A binder for the transcriptional regulator MgrA must cover a broad, largely hydrophobic surface formed by several helices, while accommodating the polar and charged side chains scattered across it.

Target sequence: MDAVDETRGFGPEFIKLVLTLNKGSITQYLREKAELMELRYGEFIAFLQILRADEEGRKTTVSSLSRANHCTKSNMSQIVRVLEEKDYVGRVPSQRDRRTVFLEMTPHARDAILKHRLFLDTPLNEAAKRMGPEKSGQLITLLWELWRTMEQIAEEKEETGHTTNT

Starting binder sequence: MSREELAQALYELGLAIQKVFGSLMKAVEEATRQGADPEESERIYNAAANLHNYFFLVALDARLELKEIAAE

Predicted structure:
């Protein structure tokens, strides 16, 4: 009988935590934000992806969005039309390749994000205040350690797959 | 905890959590290629993507708050 490695049980427990968090207030927060912006949930997710790319200085196209969402270009074009109709997104032709059309945030979209900013009233803000700077710093440190550990486990799995043939 | 300290902590938290969920999304994609159950894998991927989006908003809101504080 092989002993179960108790250290490796963390992964399943973390996955259980992820699924639990997603069912609760986080999903509700995202849906409420979408409703405040008069978007369906999928339209709001596409909007966030365009916003994230814009914040990172990356260009966005219907093709890149459809790949990121694992959907057809036709479905994503319909979503982008809704965003355009609400003046959240503009189309800008590429000067280098006229067939390429970039998507960018409008000033109206930026105003809507600021108007519906929920920073001050989330349970996370209250929890952070109650934890204080010391515990918050410890949590941040542990999150970086978790990320590094996940990368190390992935690397070890690659090494085992490469070298183990018996 | 001051307004600035709170905003800074939430900004740093949002960045760290985004890294964790980004890595989880990649790990789930790899597990799917290696034959993990596709329905369970999609559930986990979508949950991780939602959390990734949520903490992106947390970090964005916190950065905007810090900009407002700096402009005062």
């Amino acid at each position: 009988m092989d002993a179960v490695d108790e250290t490796r049980g963390f992964g399943p427990e973390f996955i259980k935590l992820v699924l639990t968090l997603n069912k609760g207030s986080i999903t509700q927060y995202l849906r409420e934000k979408a409703e405040l912006m008069e978007l369906r949930y999928g339209e709001f997710i596409a909007f966030l992806q365009i916003l994230r790319a814009d914040e990172e200085g990356r260009k966005t196209t219907v093709s890149s969005l459809s790949r990121a969402n694992h959907c057809t270009k036709s479905n994503m074009s319909q979503i982008v039309r809704v965003l355009e109709e609400k003046d959240y997104v503009g189309r800008v032709p590429s000067q280098r390749d006229r067939r390429t059309v970039f998507l960018e945030m409008t000033p109206h979209a930026r105003d809507a994000i600021l108007k519906h900013r929920l920073f001050l009233d989330t349970p996370l803000n209250e929890a952070a205040k109650r934890m204080g700077p010391e515990k918050s710093g410890q949590l941040i440190t542990l999150l970086w350690e978790l990320w590094r550990t996940m990368e190390q486990i992935a690397e070890e799995k690659e090494e085992t797959g490469h070298t183990t043939n018996t | 905890m001051s307004r600035e300290e709170l905003a800074q902590a939430l900004y740093e938290l949002g960045l760290a959590i985004q890294k964790v969920f980004g890595s989880l999304m990649k790990a789930v994609e790899e597990a799917t290629r290696q034959g993990a159950d596709p329905e369970e894998s999609e559930r986990i991927y979508n949950a991780a993507a939602n959390l990734h989006n949520y903490f992106f908003l947390v970090a964005l809101d916190a950065r905007l708050e810090l900009k407002e504080i700096a402009a005062e």

All structures and effects described here come from computational prediction, not measurement, and may not reflect real binding.

The 72-residue binder engages the target through two helices. Helix 1 runs along target residues Leu124 to Glu151 and reaches Phe14 and Val18. Helix 2 crosses the target surface around Asn22, Ile26 and Tyr29 and continues toward Arg52 and Arg117. Each mutant is compared with the parent sequence, meaning the best design up to that point, and every substitution is in the binder.

Together, L24M, F55G and E65V are predicted to favor binding to the target. In helix 1, Met24 keeps the leucine's contact with target Val18 and exchanges Ile15 for Phe14, which now meets binder Phe21 instead of Val20. In helix 2, Gly55 gives up marginal contacts with target Ile26 and Leu124, and Val65 loses a salt bridge to target Arg117 and packing against Phe119. Better packing around Phe14 may outweigh these losses, although no single substitution can be credited. This mutant becomes the parent sequence.

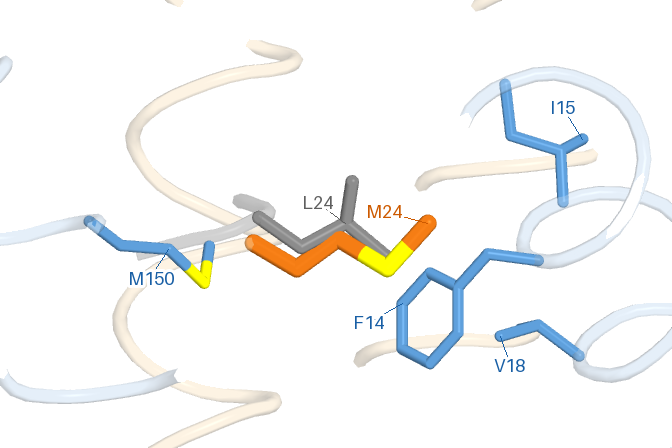
L24M beside target Phe14, Ile15, Val18 and Met150, with the old side chain gray, the new one orange and target residues blue. Throughout, dashed lines are the polar contacts of just the one model drawn; a bond that most other predictions lack is treated as absent in the text.

The Y45A/A47S/L60M mutant's predicted grip on the target is looser than before. Ala45 loses the tyrosine's contact with target His70. Also in helix 2, Ser47 adds a hydrogen bond to target Asn22 and a contact with Val18, and Met60 reaches target Leu51 as well as Ile113. Losing the aromatic ring, or placing a hydroxyl among apolar neighbors, may cost more than these additions return. The parent sequence is retained.

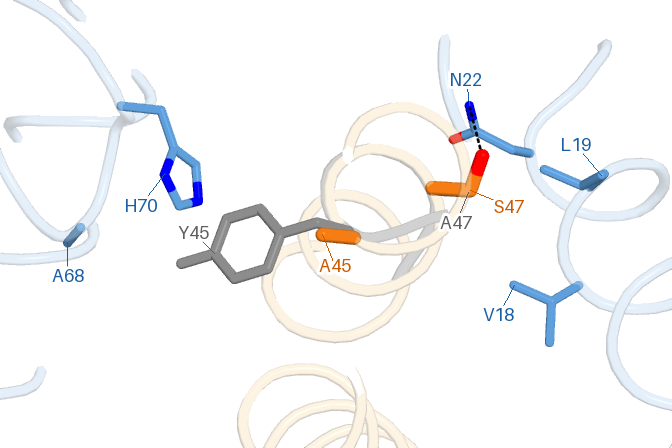
A47S and Y45A with target Val18, Leu19, Asn22, Ala68 and His70.

The modelled interface after V20Y, L57Y and L64V is plausibly much less stable, and the mutant is set aside. Tyr20 trades target Leu143 for Met150, while Val64 keeps the leucine's partners. Tyr57 stays against target Tyr29 and Lys33 but loses Phe44, and the parent sequence's salt bridge from binder Asp61 to Lys33 disappears. One or both tyrosines may be too bulky for sites that held aliphatic side chains.

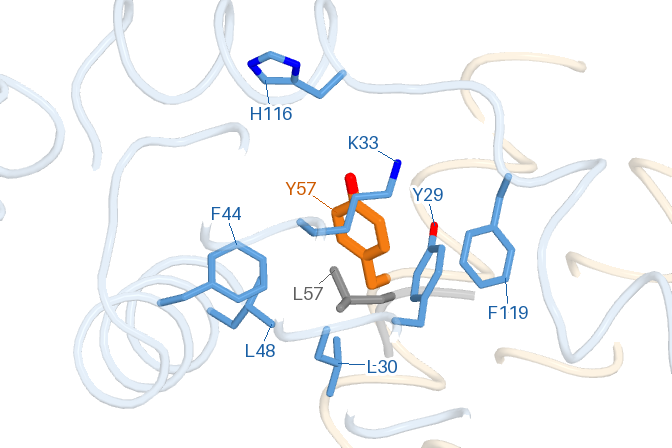
L57Y among target Tyr29, Leu30, Lys33, Phe44 and Leu48.

The A9K/L13F/L57E mutant brings no predicted gain or loss. Lys9 only grazes the target from Pro133 to Ile140, and Phe13 adds target Leu143 to the leucine's contacts. Glu57 loses target Phe44 but meets Leu30 and forms a salt bridge with Lys33, which may compensate for introducing a charge there. Opposing effects could also be cancelling, and none of the substitutions is kept.

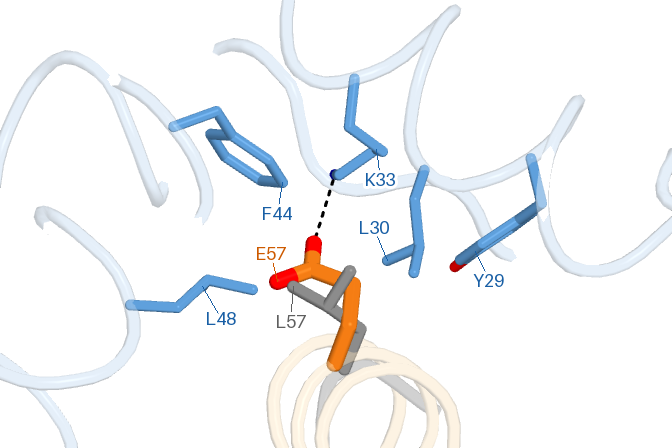
L57E with target Tyr29, Leu30, Lys33, Phe44 and Leu48.

Given L10K, A16E and Y54G, binding is expected to be greatly diminished. Lys10 loses the leucine's packing against target Leu124 and Asn125, and Glu16 leaves target Leu143 and brings its negative charge near Glu151. Gly54 removes the ring that lay against target Ile26, Tyr29 and Leu124. Binder Leu13 also loses contact with Leu124, so erosion of this hydrophobic patch is a likely contributor. The parent sequence stands.

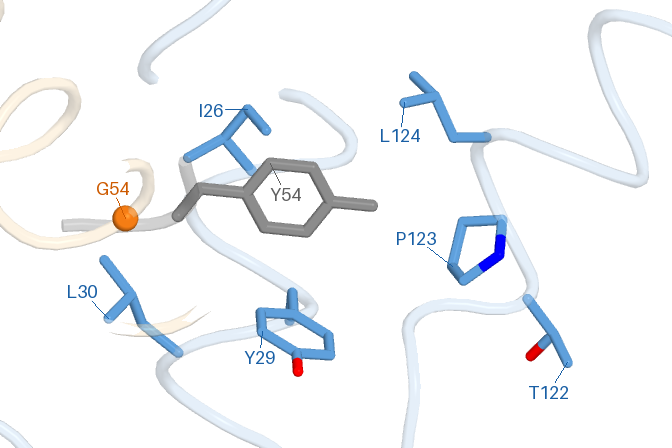
Y54G with target Ile26, Tyr29, Leu30 and Leu124.

The combination of L6Y, I17Y and L64P is predicted to strongly disfavor binding and is not adopted. Both tyrosines gain contacts, Tyr6 with target Asn125 and Tyr17 with target Leu124 and Leu143, whereas Pro64 only brushes target Leu114 and Arg117. Proline lacks the amide hydrogen needed for helical hydrogen bonding and may distort helix 2, though crowding by the tyrosines cannot be excluded.

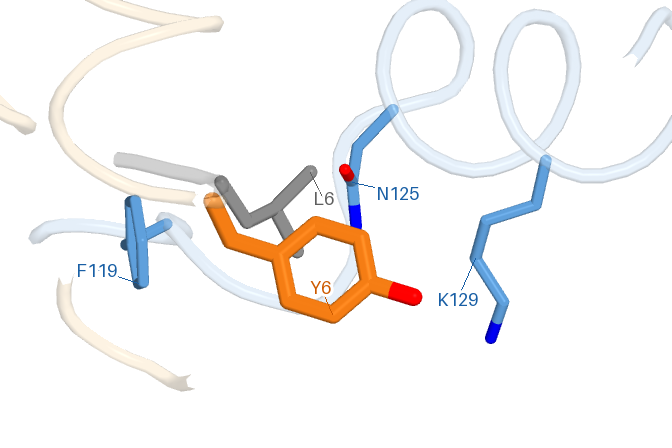
L6Y near target Phe119, Asn125 and Lys129.

The H52R mutant is predicted to hold the target more loosely. Binder His52 rests against target Arg52, and an arginine in its place puts two positive charges close together. Repulsion is the simplest explanation, although binder Leu60 also loses contact with target Ile113. Histidine is retained.

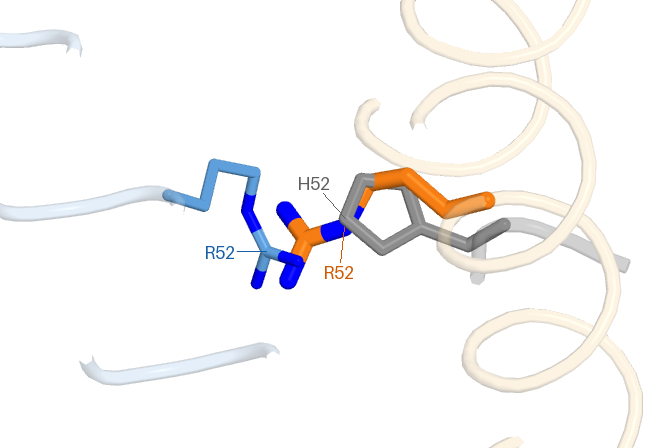
H52R in the binder opposite target Arg52.

After D61M, the computed interface is plausibly less stable. Binder Asp61 hydrogen-bonds to target Tyr29, pairs with Lys33 and lies against Arg117, and methionine keeps only the Arg117 contact. Its apolar side chain cannot replace the polar interactions, and gains elsewhere, including a hydrogen bond from binder Tyr54 to target Thr122, apparently do not compensate. Aspartate stays.

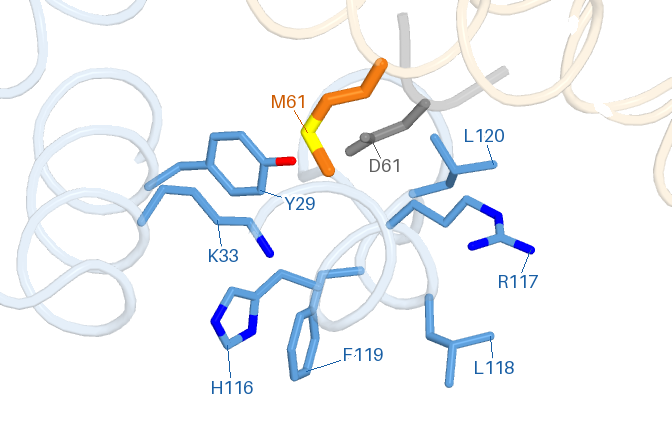
D61M with target Tyr29, Lys33, Arg117 and Phe119.

The L10F/L51F/E68F mutant is dropped, as it is predicted to bind far worse. Phe10 exchanges target Leu124 for Leu120 and Lys129, Phe51 adds target Asn22 to the leucine's partners, and Phe68 forfeits the salt bridge to target Arg117. Binder Val58 also separates from Leu124. The lost ion pair and poorly accommodated rings may both contribute.

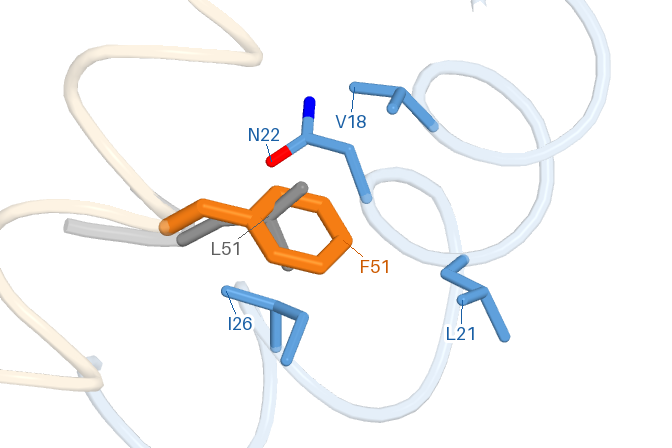
L51F among target Val18, Leu21, Asn22 and Ile26.

Given A9I, the model expects improved binding. Ala9, early in helix 1, scarcely reaches target Ile140, whereas isoleucine settles against target Pro133 and Ser136. Binder Met1 also gains contacts with target Gly132 and Pro133. The branched apolar side chain probably fills space that alanine leaves open, outweighing contacts lost by binder Leu15, Leu60 and Asp61. This mutant becomes the parent sequence.

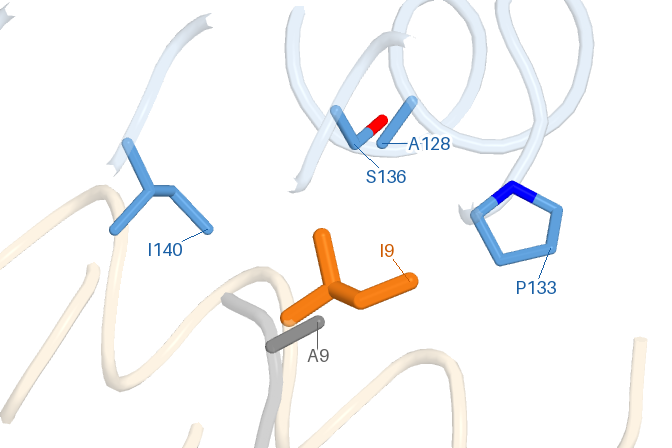
A9I with target Ala128, Pro133, Ser136 and Ile140.

R43K, in helix 2, has a neutral predicted influence on binding. Arginine and lysine alike only skim target Leu19, so an exchange that preserves charge at the rim of the interface presumably disturbs little. The parent sequence is unchanged.

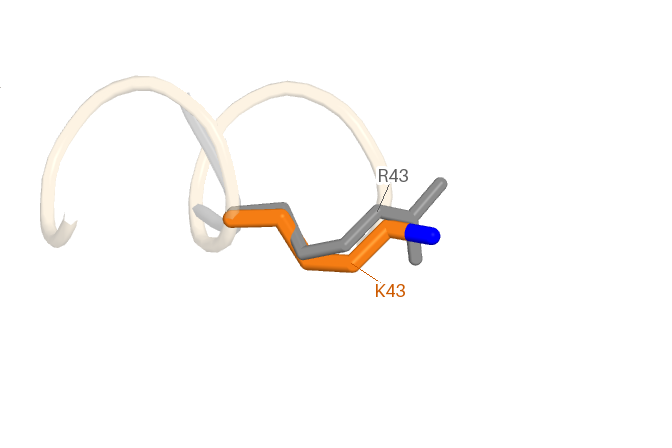
R43K, with no target residue near enough to be drawn.

The F56Y mutant's modelled grip is no tighter or looser than before. The ring remains against target Arg52, and the tyrosine gains a hydrogen bond to target Glu55 while losing contact with Leu51. The polar gain and apolar loss may balance, and Phe56 is kept.

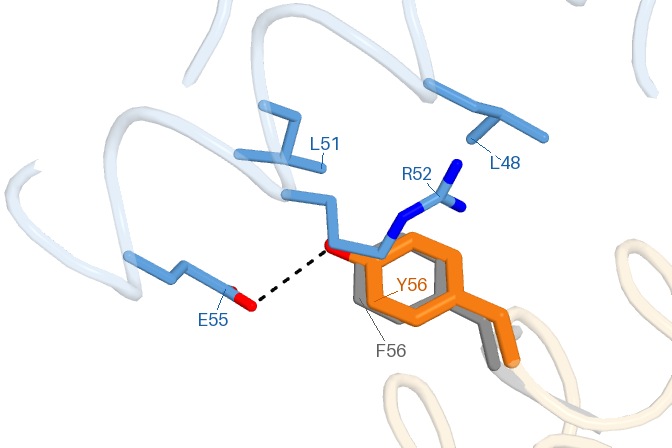
F56Y with target Leu48, Leu51, Arg52 and Glu55.

The predicted interface after E68D is plausibly as stable as before. Near the end of helix 2, the shorter aspartate still forms the salt bridge to target Arg117, suggesting that this pairing tolerates a change in reach. Glutamate remains in the parent sequence.

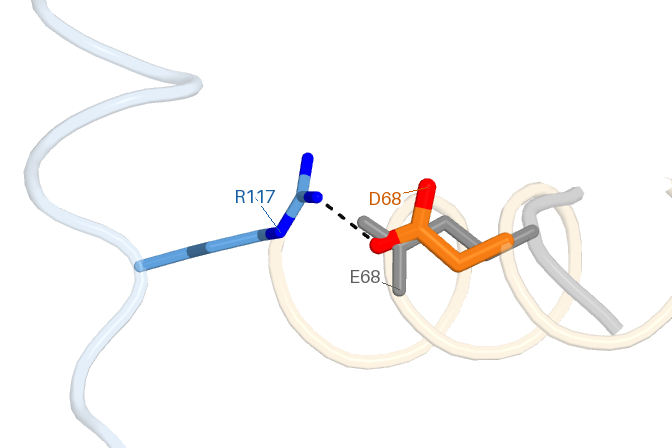
E68D opposite target Arg117.

The A16I mutant is discarded, with weaker predicted binding. Ala16 in helix 1 sits against target Leu143 and Trp144, and isoleucine keeps both while adding Trp147. The contacts alone do not explain the decline, but a branched side chain may crowd a point where the helices approach closely.

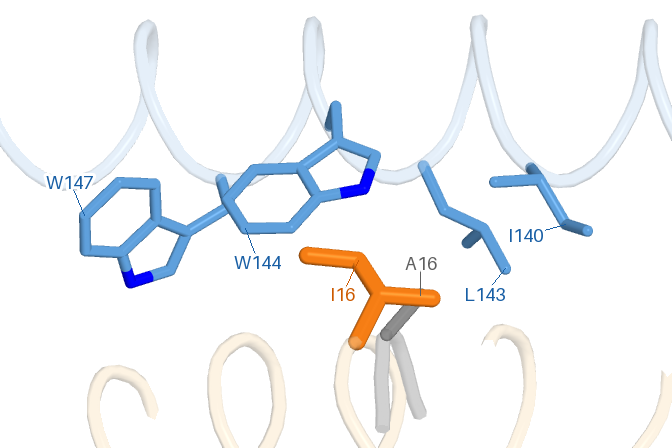
A16I beside target Ile140, Leu143, Trp144 and Trp147.

With Y54F, binding is expected to be essentially unaltered. Phenylalanine preserves the packing against target Ile26, Tyr29 and Leu124, which implies that the ring does the work at this helix 2 position and the hydroxyl is dispensable. Tyrosine is retained.

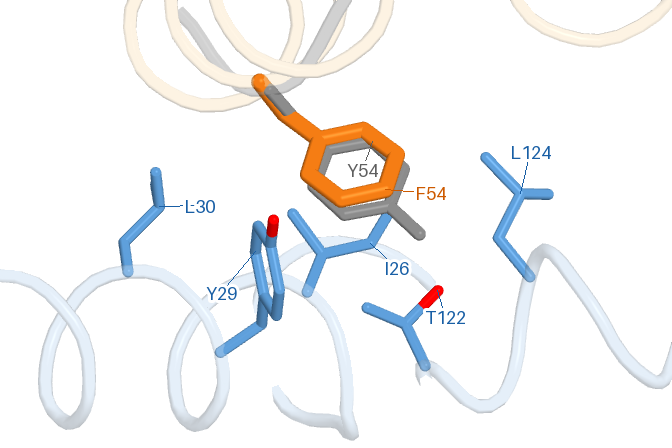
Y54F with target Ile26, Tyr29, Thr122 and Leu124.

E12W, in helix 1, is predicted neither to favor nor to disfavor binding. Tryptophan lies against target Ile140 just as glutamate does, and its larger surface finds no further steady partner, which may be why it adds nothing. It is not carried forward.

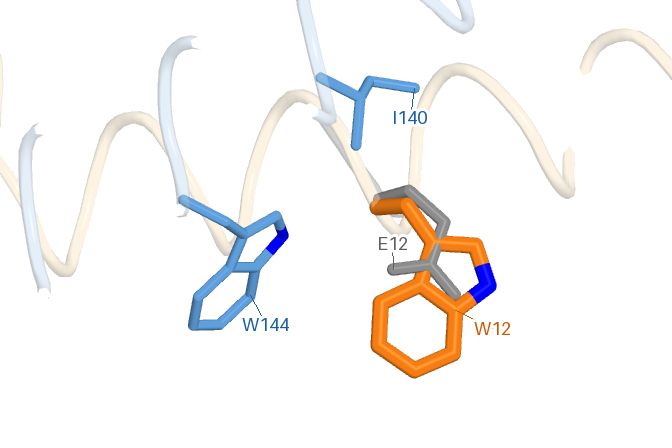
E12W near target Ile140 and Trp144.

The R63G mutant is computed to hold the target about as tightly as before. Glycine abolishes the salt bridge from helix 2 to target Glu55 and supplies no replacement. That ion pair seems to contribute little, as is common where water competes for the charges. Arg63 stays.

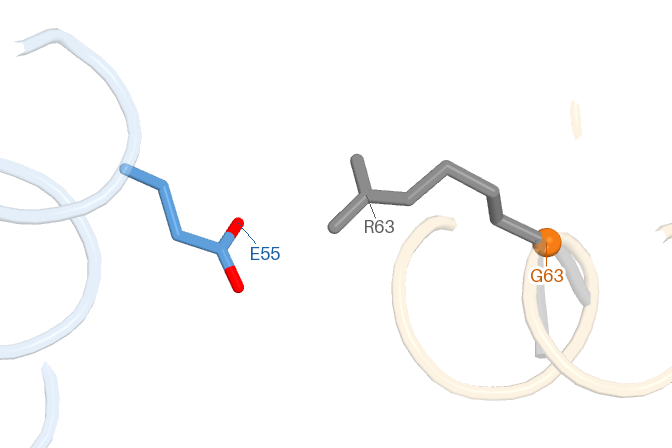
R63G opposite target Glu55.

After D61S, the modelled interface is plausibly just as stable. Serine gives up the aspartate's bonds to target Tyr29 and Lys33, but hydrogen-bonds to the backbone of target Phe119 and rests against Phe119 and Leu120. Binder Met24 also gains target Phe10, and binder Val28 and Ala31 reach target Arg8. Unlike methionine, serine finds another polar partner, which may explain why it is tolerated. The parent sequence keeps Asp61.

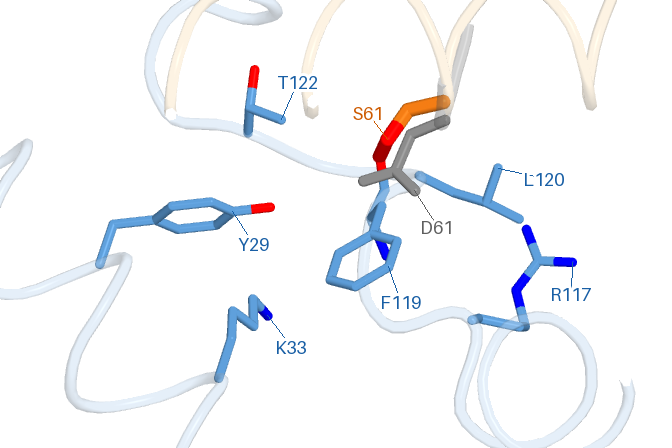
D61S with target Tyr29, Lys33, Phe119 and Leu120.

The R3K/F21L/A27I mutant offers no predicted gain and no loss. Within helix 1, Lys3 and Ile27 make only glancing contact with target Leu120 and Met150, respectively. Leu21 keeps target Val18 but loses Phe14, which binder Val20 picks up, while binder Met24 gains target Ile15. Neighboring side chains may thus cover for the missing ring. None of these substitutions is adopted.

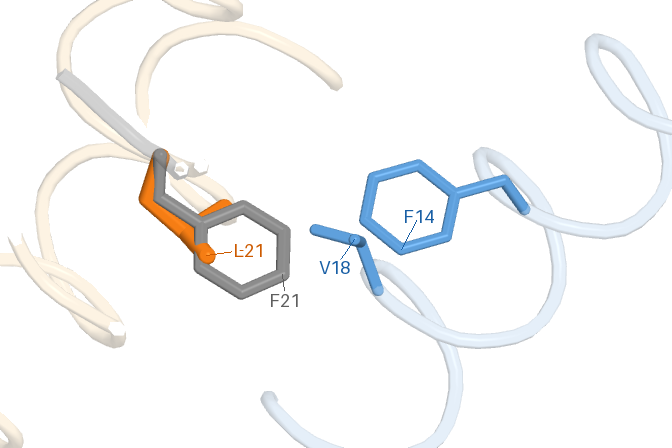
F21L beside target Phe14 and Val18.

The best design overall carries A9I, L24M, F55G and E65V. It is predicted to bind far better than the starting sequence, and its interface is modelled with confidence.

Final binder sequence: MSREELAQILYELGLAIQKVFGSMMKAVEEATRQGADPEESERIYNAAANLHNYGFLVALDARLVLKEIAAE

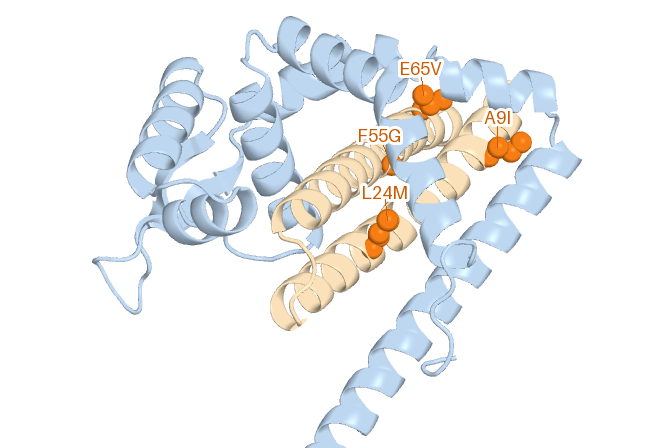
The final complex, with the target pale blue, the binder pale orange and the side chains that differ from the start as orange spheres.

For this target, the predictions favor a hydrophobic face with side chains sized to their sites. On binder helix 1, that means a branched apolar residue at position 9 against target Pro133 and Ser136, apolar residues at 10 and 13 around target Leu124, and compact ones at 16 and 20 along target Leu143 to Trp147. On helix 2, binder Leu51 and an aromatic ring at 54 cover target Ile26, and Leu57 meets target Tyr29 and Phe44. Binder Met24, Gly55 and Val65 are supported only as a set, and the evidence for positions 10, 13, 20, 51 and 57 likewise comes from combined substitutions.

Among polar positions, the predictions favor a hydrogen-bonding side chain at binder position 61 and histidine over arginine at 52, and they accept either acid at 68 opposite target Arg117. Binder positions 12, 43 and 63 appear permissive. They argue against added bulk at 16, a positive charge facing target Arg52 and an apolar residue at 61. Less certainly, they also disfavor a charge at 10 or 16, large rings at 10, 20, 51 or 57, loss of the ring at 54, and proline within helix 2.